Target, an MD-2-related lipid-recognition domain-containing protein from Oppiidae: MYRLMCLAVLVAFVSAKGLPYKDCAHHEVTDFEITGCTTNPCTLHKGSNITVTVEFVANQDSATAELDLIAKIGELELPIPAPDKNACHFMKCPLKKGETHKLVYPATIPAAAPTIEADVTAKLKGEHGDLVCGTVHGDIQD

Starting binder, a 66-residue minibinder: SFSKEEMEEYYEEPYEILANALEGALEAIEELGEGDSEPLRTAKAIAAHSEFMLGEIDEMMRELNQ

Co-folded model of the target and the binder:
């Protein structure tokens, strides 16, 4: 009888920590943080320094990891080319399937960035497909 | 590490997508005219994003070709 209640609690422990986001892969992320964000939607300020932290379980062996960012504005999906697409500069590579890895990506919101609101989808791509995928509603303001 | 050629390939498709989006958004802004409407705000946001990112890609590509 009470063993089913214990199983329900154990399932709750699998939930990701940190900033809420929409998963678009297979729930590899175990912790997700952005400096200055505690909610989704997330408001960021031009000229500020942020750190994006993603803790995840690798779903594959991979020597490489590429960052891919897409902004959805209205119905249109537009790229956000990363200044440094090589995620191995911000975490230890190679990745080992089943191991937990931690990405720590420092970034600056450019002072010249436009004031816009978008759903931002971030992917890490390994040699054999997506490592993680998540969407957050971003809001860039003064 | 990614080579110069791989970085150039990385930016090529995004550049084309952003340039086309900018052109389309500017046409939409002209057609919608003045005022404040949801389609106009969206077109302005697309134009602003696309123009900014094209500038960023231009700078990154310039650095790769030095």
């Amino acid at each position: 009888m009470y063993r089913l209640m214990c199983l329900a609690v154990l399932v709750a422990f699998v939930s990701a920590k940190g900033l809420p986001y929409k998963d678009c892969a297979h729930h590899e992320v175990t912790d997700f943080e952005i400096t200055g964000c505690t909610t989704n939607p997330c408001t960021l300020h031009k000229g500020s320094n942020i750190t994006v932290t993603v803790e995840f379980v690798a779903n594959q062996d991979s020597a490489t990891a590429e960052l891919d960012l897409i902004a959805k504005i209205g119905e249109l999906e537009l790229p956000i080319p990363a200044p440094d697409k090589n995620a191995c500069h911000f975490m230890k590579c190679p990745l080992k399937k089943g191991e937990t890895h931690k990405l720590v990506y420092p970034a600056t919101i450019p002072a010249a960035a436009p004031t816009i609101e978008a759903d931002v989808t971030a992917k890490l791509k390994g040699e054999h497909g997506d490592l993680v995928c998540g969407t957050v509603h971003g809001d860039i303001q003064d | 590490s990614f080579s110069k050629e791989e970085m150039e390939e990385y930016y090529e498709e995004p550049y084309e997508i952003l340039a086309n989006a900018l052109e389309g958004a500017l046409e939409a802004i002209e057609e919608l005219g003045e005022g404040d409407s949801e389609p106009l705000r969206t077109a302005k946001a697309i134009a602003a994003h696309s123009e900014f990112m094209l500038g960023e890609i231009d700078e990154m590509m310039r650095e790769l070709n030095q």

The target's site includes hydrophobic strand residues (Ala71, Ile73, Leu76, Leu78, Pro79, Ile116), a loop from Ile80 to Lys85, and another loop bearing Pro110, Ala112, Ala113 and Pro114. The binder meets it with two helices. Residues named here with numbers up to 60 are the binder's, and the rest are the target's.

Nothing here is measured in a laboratory: all structures and outcomes are computed. Each candidate is built on the best design so far, the working design, and compared with it.

## Candidate 1

What is the impact of p.His49Phe on binding strength?

Prediction: Binding strength increases. In helix 2, His49 packs against the target's Ile73, Leu78 and Ile116 and hydrogen-bonds to the Pro79 backbone. Phenylalanine gives up that bond but also reaches Ala71 and Ile80. A nonpolar ring probably suits this greasy pocket better. The substitution is kept.

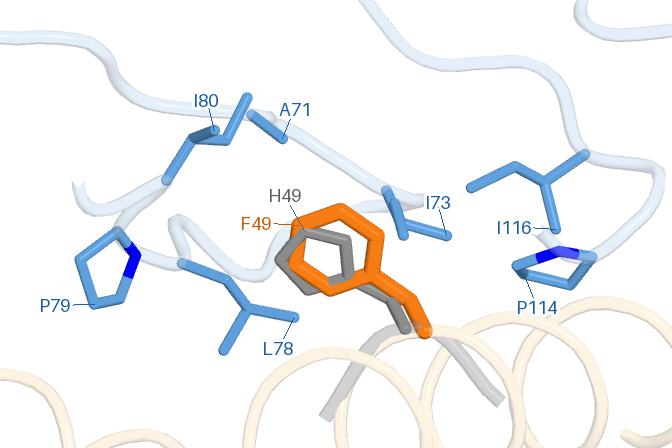
p.His49Phe among the target's Ala71, Ile73, Leu78, Ile80 and Ile116, with the old side chain gray, the new one orange and target residues blue. In every panel, a dashed line is a polar contact in that particular model; the text counts only contacts that most of the models share.

## Candidate 2

Is the p.Phe2Asn variant a stronger or weaker binder than the working design?

Prediction: Stronger. Phe2, in the binder's N-terminal loop, has no steady target contact in the working design. Asparagine hydrogen-bonds to Asp84, so a small polar group may fit this charged edge better. It is carried forward.

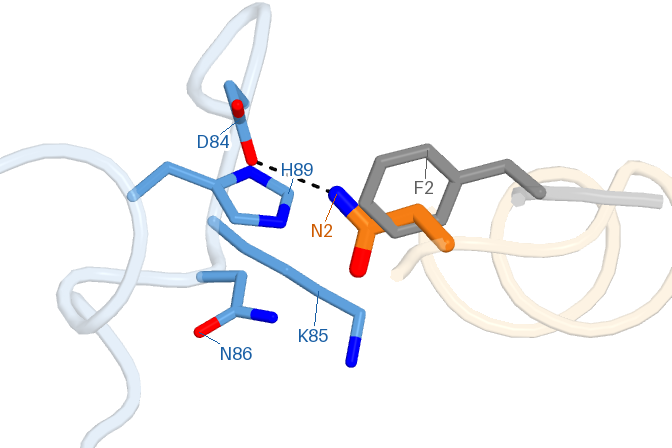
p.Phe2Asn near the target's Asp84 and Lys85, with the old binder laid onto the new pose.

## Candidate 3

Does binding get worse or better with p.Phe49Leu and p.Ile57Leu?

Prediction: Worse, most likely. Leu49 loses Ala71 and Ile80, while Leu57, further along helix 2, keeps isoleucine's contact with Pro81. An underfilled pocket is a plausible cause, though neither substitution is tested alone. Both are dropped.

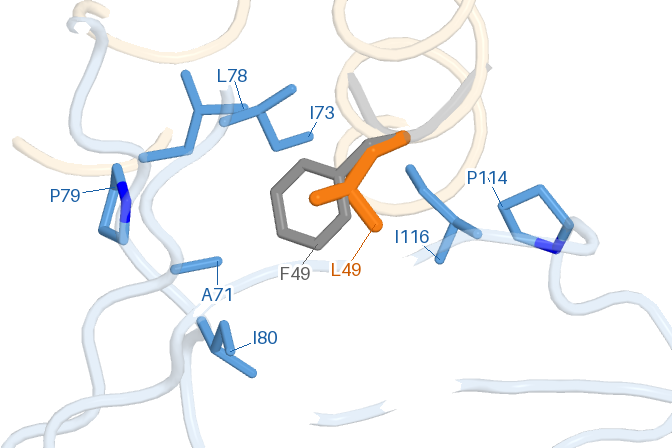
p.Phe49Leu with the target's Ala71, Ile73, Leu78, Ile80 and Ile116.

## Candidate 4

How does p.Tyr11Phe alter recognition of the target?

Prediction: Recognition is essentially unchanged. Either ring on helix 1 rests against Pro81, suggesting that the hydroxyl adds little here. Tyr11 stays.

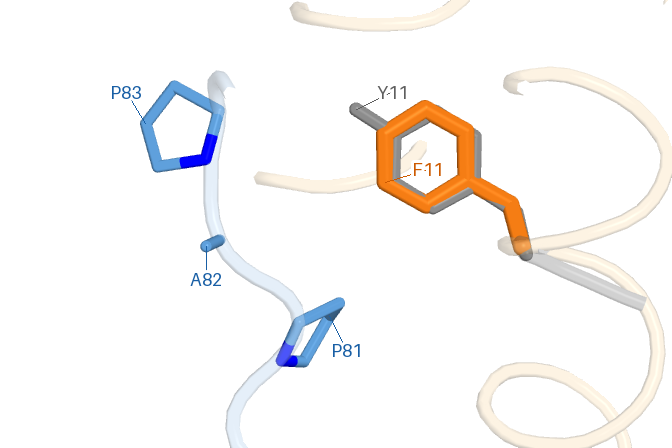
p.Tyr11Phe beside the target's Pro81, Ala82 and Pro83.

## Candidate 5

What happens to affinity when p.Ile57Phe is introduced?

Prediction: Affinity falls sharply. Ile57 packs against Pro81, whereas phenylalanine finds no steady contact, and the bond from Asn2 to Asp84 also disappears. The rigid ring may be too bulky to settle here. Ile57 stays.

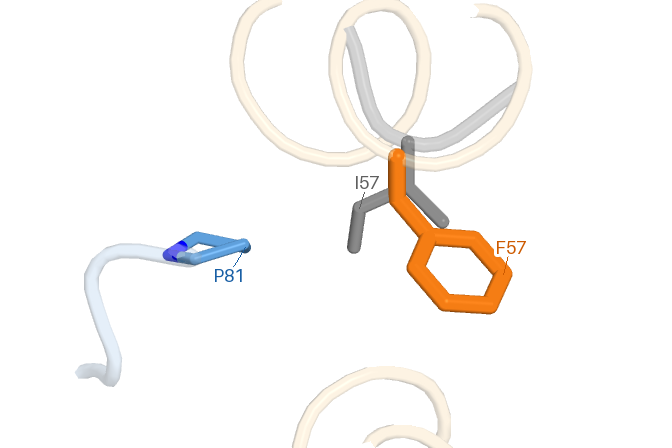
p.Ile57Phe near the target's Pro81.

## Candidate 6

What effect does p.Ala45Lys have on binding strength?

Prediction: Binding strength is about the same. Ala45, on helix 2, touches Ile116. Lysine also reaches Ile73, presumably with its hydrocarbon stem, but the extra contact brings no clear benefit. Ala45 stays.

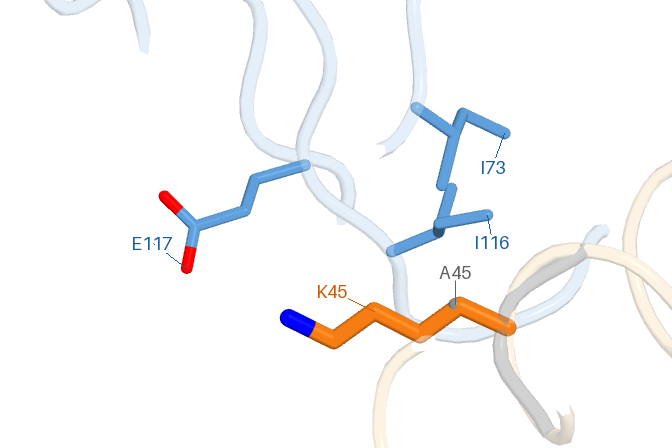
p.Ala45Lys with the target's Ile73, Ile116 and Glu117.

## Candidate 7

Does p.Phe52Lys make a stronger or weaker binder?

Prediction: Weaker. From helix 2, Phe52 covers Pro110, Ala112, Ala113 and Pro114. Lysine loses Ala113, and a flexible, charged chain is probably a poor replacement for a flat ring on this nonpolar loop. Phe52 stays.

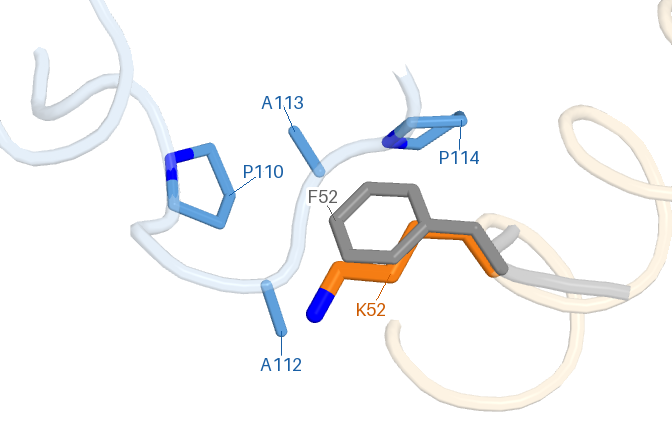
p.Phe52Lys against the target's Pro110, Ala112, Ala113 and Pro114.

## Candidate 8

Is binding worse or better with p.Ile17Val and p.Glu56Ile?

Prediction: Most likely neither. On helix 1, the shorter Val17 still meets Pro79. On helix 2, Glu56 only grazes Pro110, and isoleucine makes no lasting contact. The interface changes little, and neither substitution is kept.

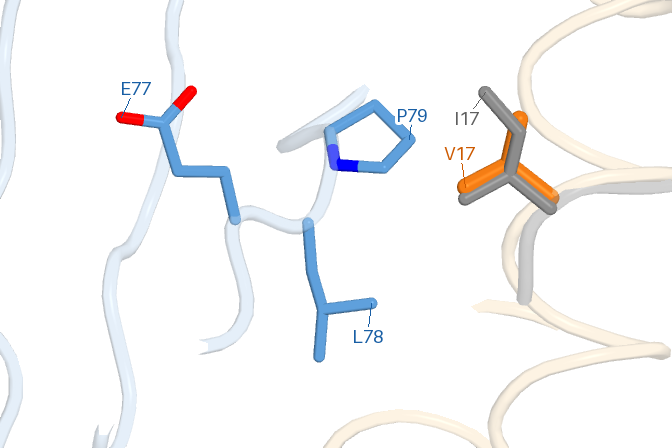
p.Ile17Val near the target's Leu78 and Pro79.

## Candidate 9

How do p.Tyr10Leu and p.Tyr11Trp affect recognition?

Prediction: Recognition worsens. Tyr10, on helix 1, packs against Pro81 and Lys85 and hydrogen-bonds to the Ala82 backbone. Leucine merely brushes Lys85. Trp11 adds Ala82 to its Pro81 contact, while Asn2 loses its bond. Removing Tyr10 may be the main cost, but the pair cannot show that. Both are dropped.

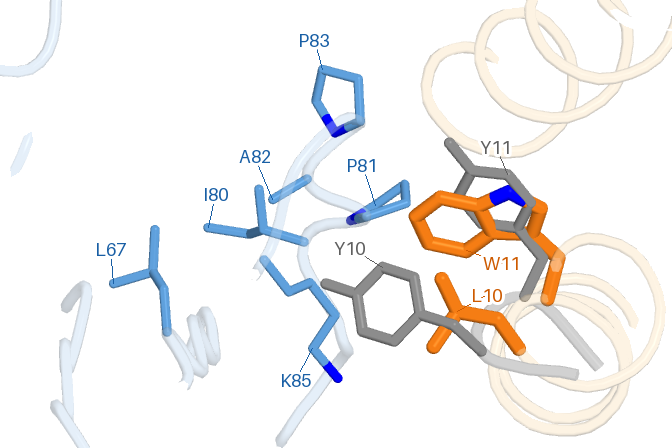
p.Tyr10Leu and p.Tyr11Trp by the target's Pro81, Ala82 and Lys85.

## Candidate 10

What happens to affinity with p.Ala21Glu and p.Phe49Tyr?

Prediction: Affinity holds steady. Glu21, on helix 1, packs against Leu76 and Leu78, which alanine scarcely reaches. Tyr49 loses Ala71 and Ile80 but bonds to the Pro79 backbone. Gains and losses may cancel, within the pocket or between the two positions. Neither substitution is kept.

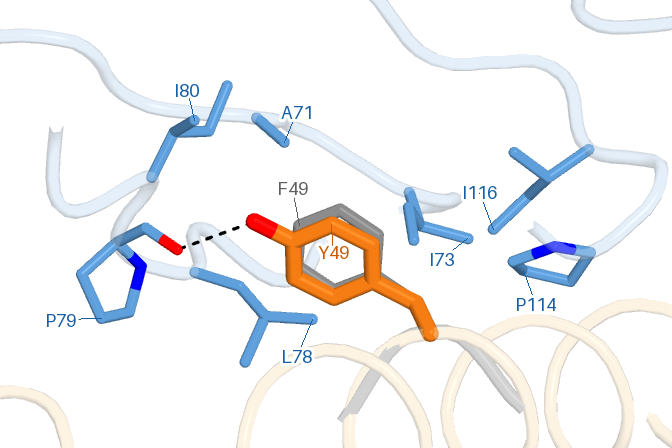
p.Phe49Tyr with the target's Ile73, Leu78, Pro79 and Ile116.

## Candidate 11

What is the impact of p.Asn2His and p.Ile46Tyr on binding strength?

Prediction: Binding strength decreases. His2 loses the bond to Asp84. On helix 2, Tyr46 keeps isoleucine's packing against Ile73 and Leu76 and adds hydrogen bonds to the backbone of Ile73, Glu75 and Leu76. New bonds evidently do not guarantee a gain, though either substitution could be responsible. Both are dropped.

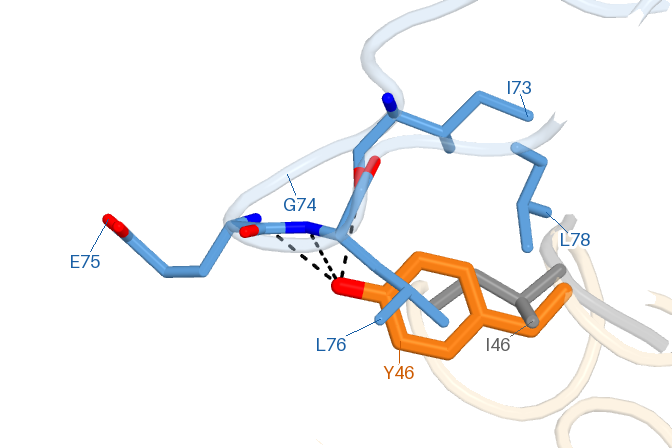
p.Ile46Tyr beside the target's Ile73, Glu75 and Leu76.

## Candidate 12

Is the p.Met60Gln variant a stronger or weaker binder?

Prediction: Neither, about on par with the working design. Late in helix 2, both side chains lie against Pro83, so this spot seems to tolerate a polar tip. Met60 stays.

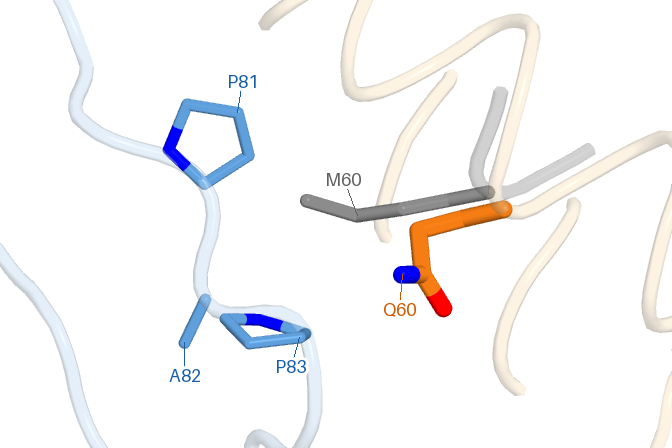
p.Met60Gln near the target's Pro81 and Pro83.

## Candidate 13

Does binding get worse or better with p.Ala45Arg and p.Phe49Asn?

Prediction: Much worse, most likely. Arg45 trades Ile116 for Ile73 and a bond to the Glu117 backbone. Asn49 loses Ala71, Leu78 and Ile80, and Tyr10 loses its bond to Ala82. A small polar residue in the hydrophobic pocket is the likelier cause, although arginine may contribute. Both are dropped.

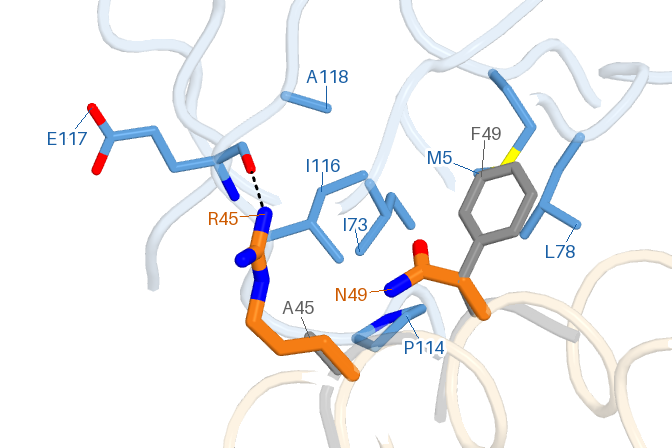
p.Phe49Asn and p.Ala45Arg with the target's Ile73, Leu78, Ile116 and Glu117.

## Candidate 14

How does p.Tyr10Glu alter recognition?

Prediction: Recognition worsens. Glutamate forms a salt bridge with Lys85 but gives up the Pro81 packing and the Ala82 bond, and Asn2 lets go of Asp84. The charge pair apparently cannot repay those losses. Tyr10 stays.

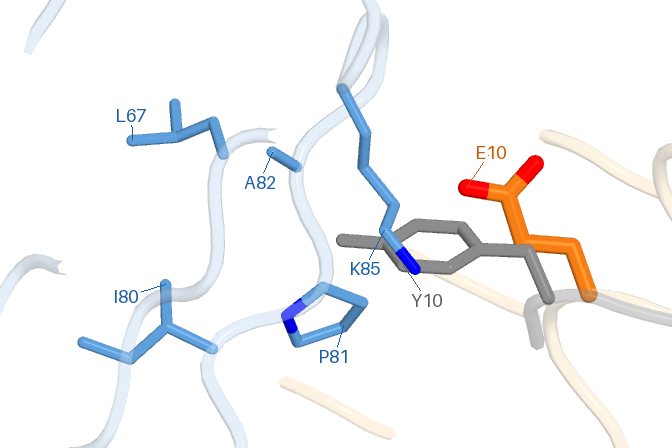
p.Tyr10Glu by the target's Pro81, Ala82 and Lys85.

## Candidate 15

What happens to affinity when p.Tyr11Phe and p.Pro14Leu are introduced?

Prediction: Affinity rises. Phe11 leaves Pro81 and only skims Ala82 and Pro83. Leu14 touches Pro79 and Pro81, as proline does, while Ala21 settles against Leu78 and Tyr10 loses Pro81. Because p.Tyr11Phe alone makes little difference, Leu14 probably drives the gain. The contacts do not make the reason clear, but replacing proline may steady helix 1. Both are carried forward.

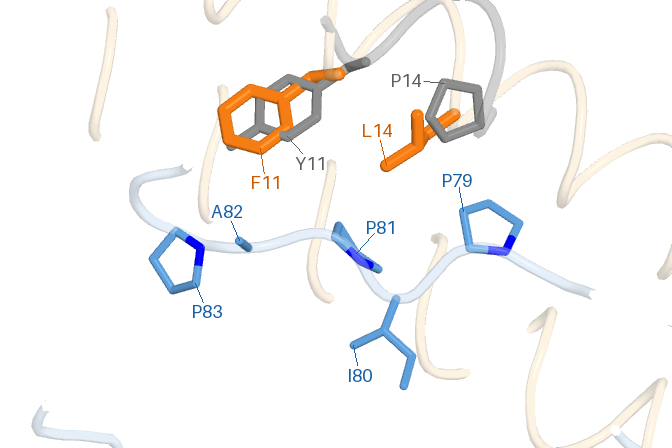
p.Pro14Leu and p.Tyr11Phe along the target's Pro79, Pro81, Ala82 and Pro83.

## Candidate 16

What effect does p.Met60Tyr have on binding strength?

Prediction: Binding strength is largely unaffected. Methionine now touches both Pro81 and Pro83, and tyrosine does the same. Together with the glutamine result, this suggests a permissive position. Met60 stays.

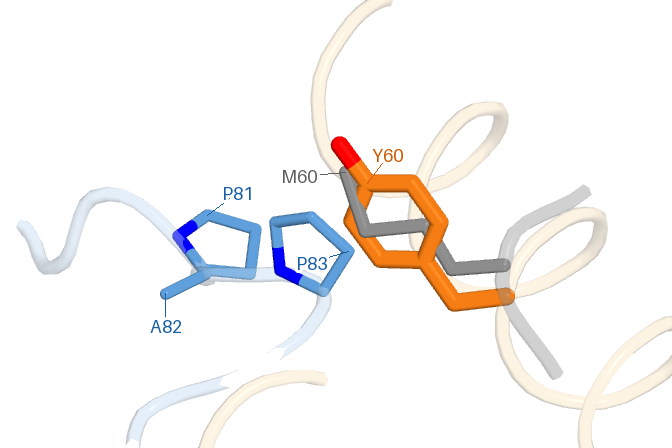
p.Met60Tyr against the target's Pro81 and Pro83.

## Candidate 17

Does p.Tyr10Phe make a stronger or weaker binder?

Prediction: Far weaker. The ring still lies against Lys85, but without the hydroxyl the bond to the Ala82 backbone is gone, and the binder's Met7 also loses Lys85. The leucine and glutamate variants lack that bond too, which points to it as an anchor. Tyr10 stays.

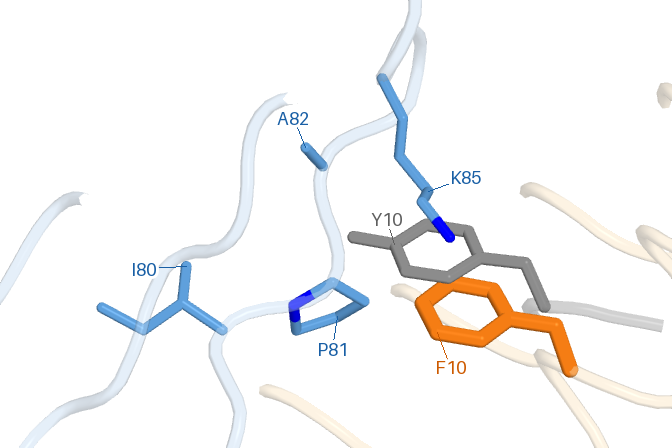
p.Tyr10Phe beside the target's Ala82 and Lys85.

## Candidate 18

Is binding worse or better with p.Ala21Ile?

Prediction: Worse, most likely. Both residues pack against Leu78, so the contacts do not explain the decline. Size alone seems insufficient, since glutamate is tolerated alongside Tyr49, but isoleucine's branching near the backbone may fit poorly. Ala21 stays.

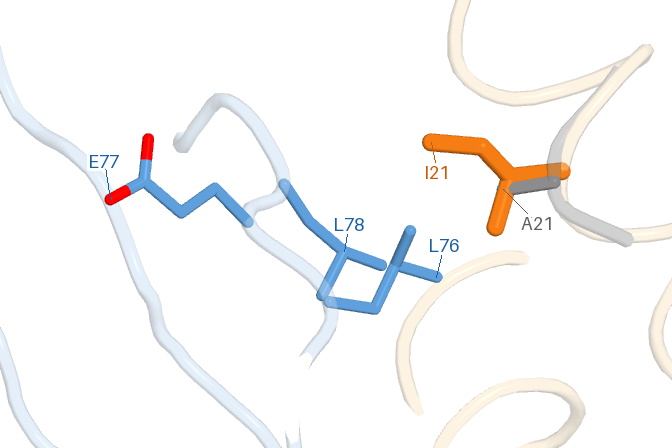
p.Ala21Ile near the target's Leu76 and Leu78.

## What the target favors

The best design overall is candidate 15: SNSKEEMEEYFEELYEILANALEGALEAIEELGEGDSEPLRTAKAIAAFSEFMLGEIDEMMRELNQ

It carries p.Phe2Asn, p.Tyr11Phe, p.Pro14Leu and p.His49Phe. It is predicted to bind far better than the starting binder, with a confidently modelled interface.

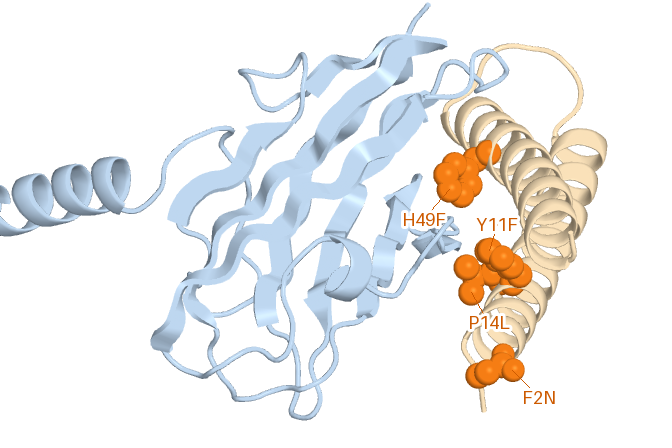
The whole final complex, with the target pale blue, the binder pale orange and the side chains that differ from the start as orange spheres.

The predictions favor a mostly hydrophobic face with a well-placed polar anchor. Binder position 49 suits phenylalanine in the pocket formed by Ala71, Ile73, Leu78, Ile80 and Ile116, with tyrosine a possible alternative. Position 52 prefers its ring to lysine over the Pro110 to Pro114 loop. Position 10 needs tyrosine, apparently for its bond to the Ala82 backbone.

Around these, the predictions favor aliphatic side chains: Leu14, Ile17 and Leu18 on Pro79, Ile46 on Ile73 and Leu76, and Met53 and Ile57 on Pro81. Asparagine is preferred at position 2, although its bond to Asp84 does not persist in the final model, where the binder's Glu6 pairs with nearby Lys85. Positions 45 and 60 appear more forgiving.

The predictions argue against losing the Tyr10 hydroxyl, placing phenylalanine at 57 or isoleucine at 21, and probably against proline at 14 or a small side chain at 49.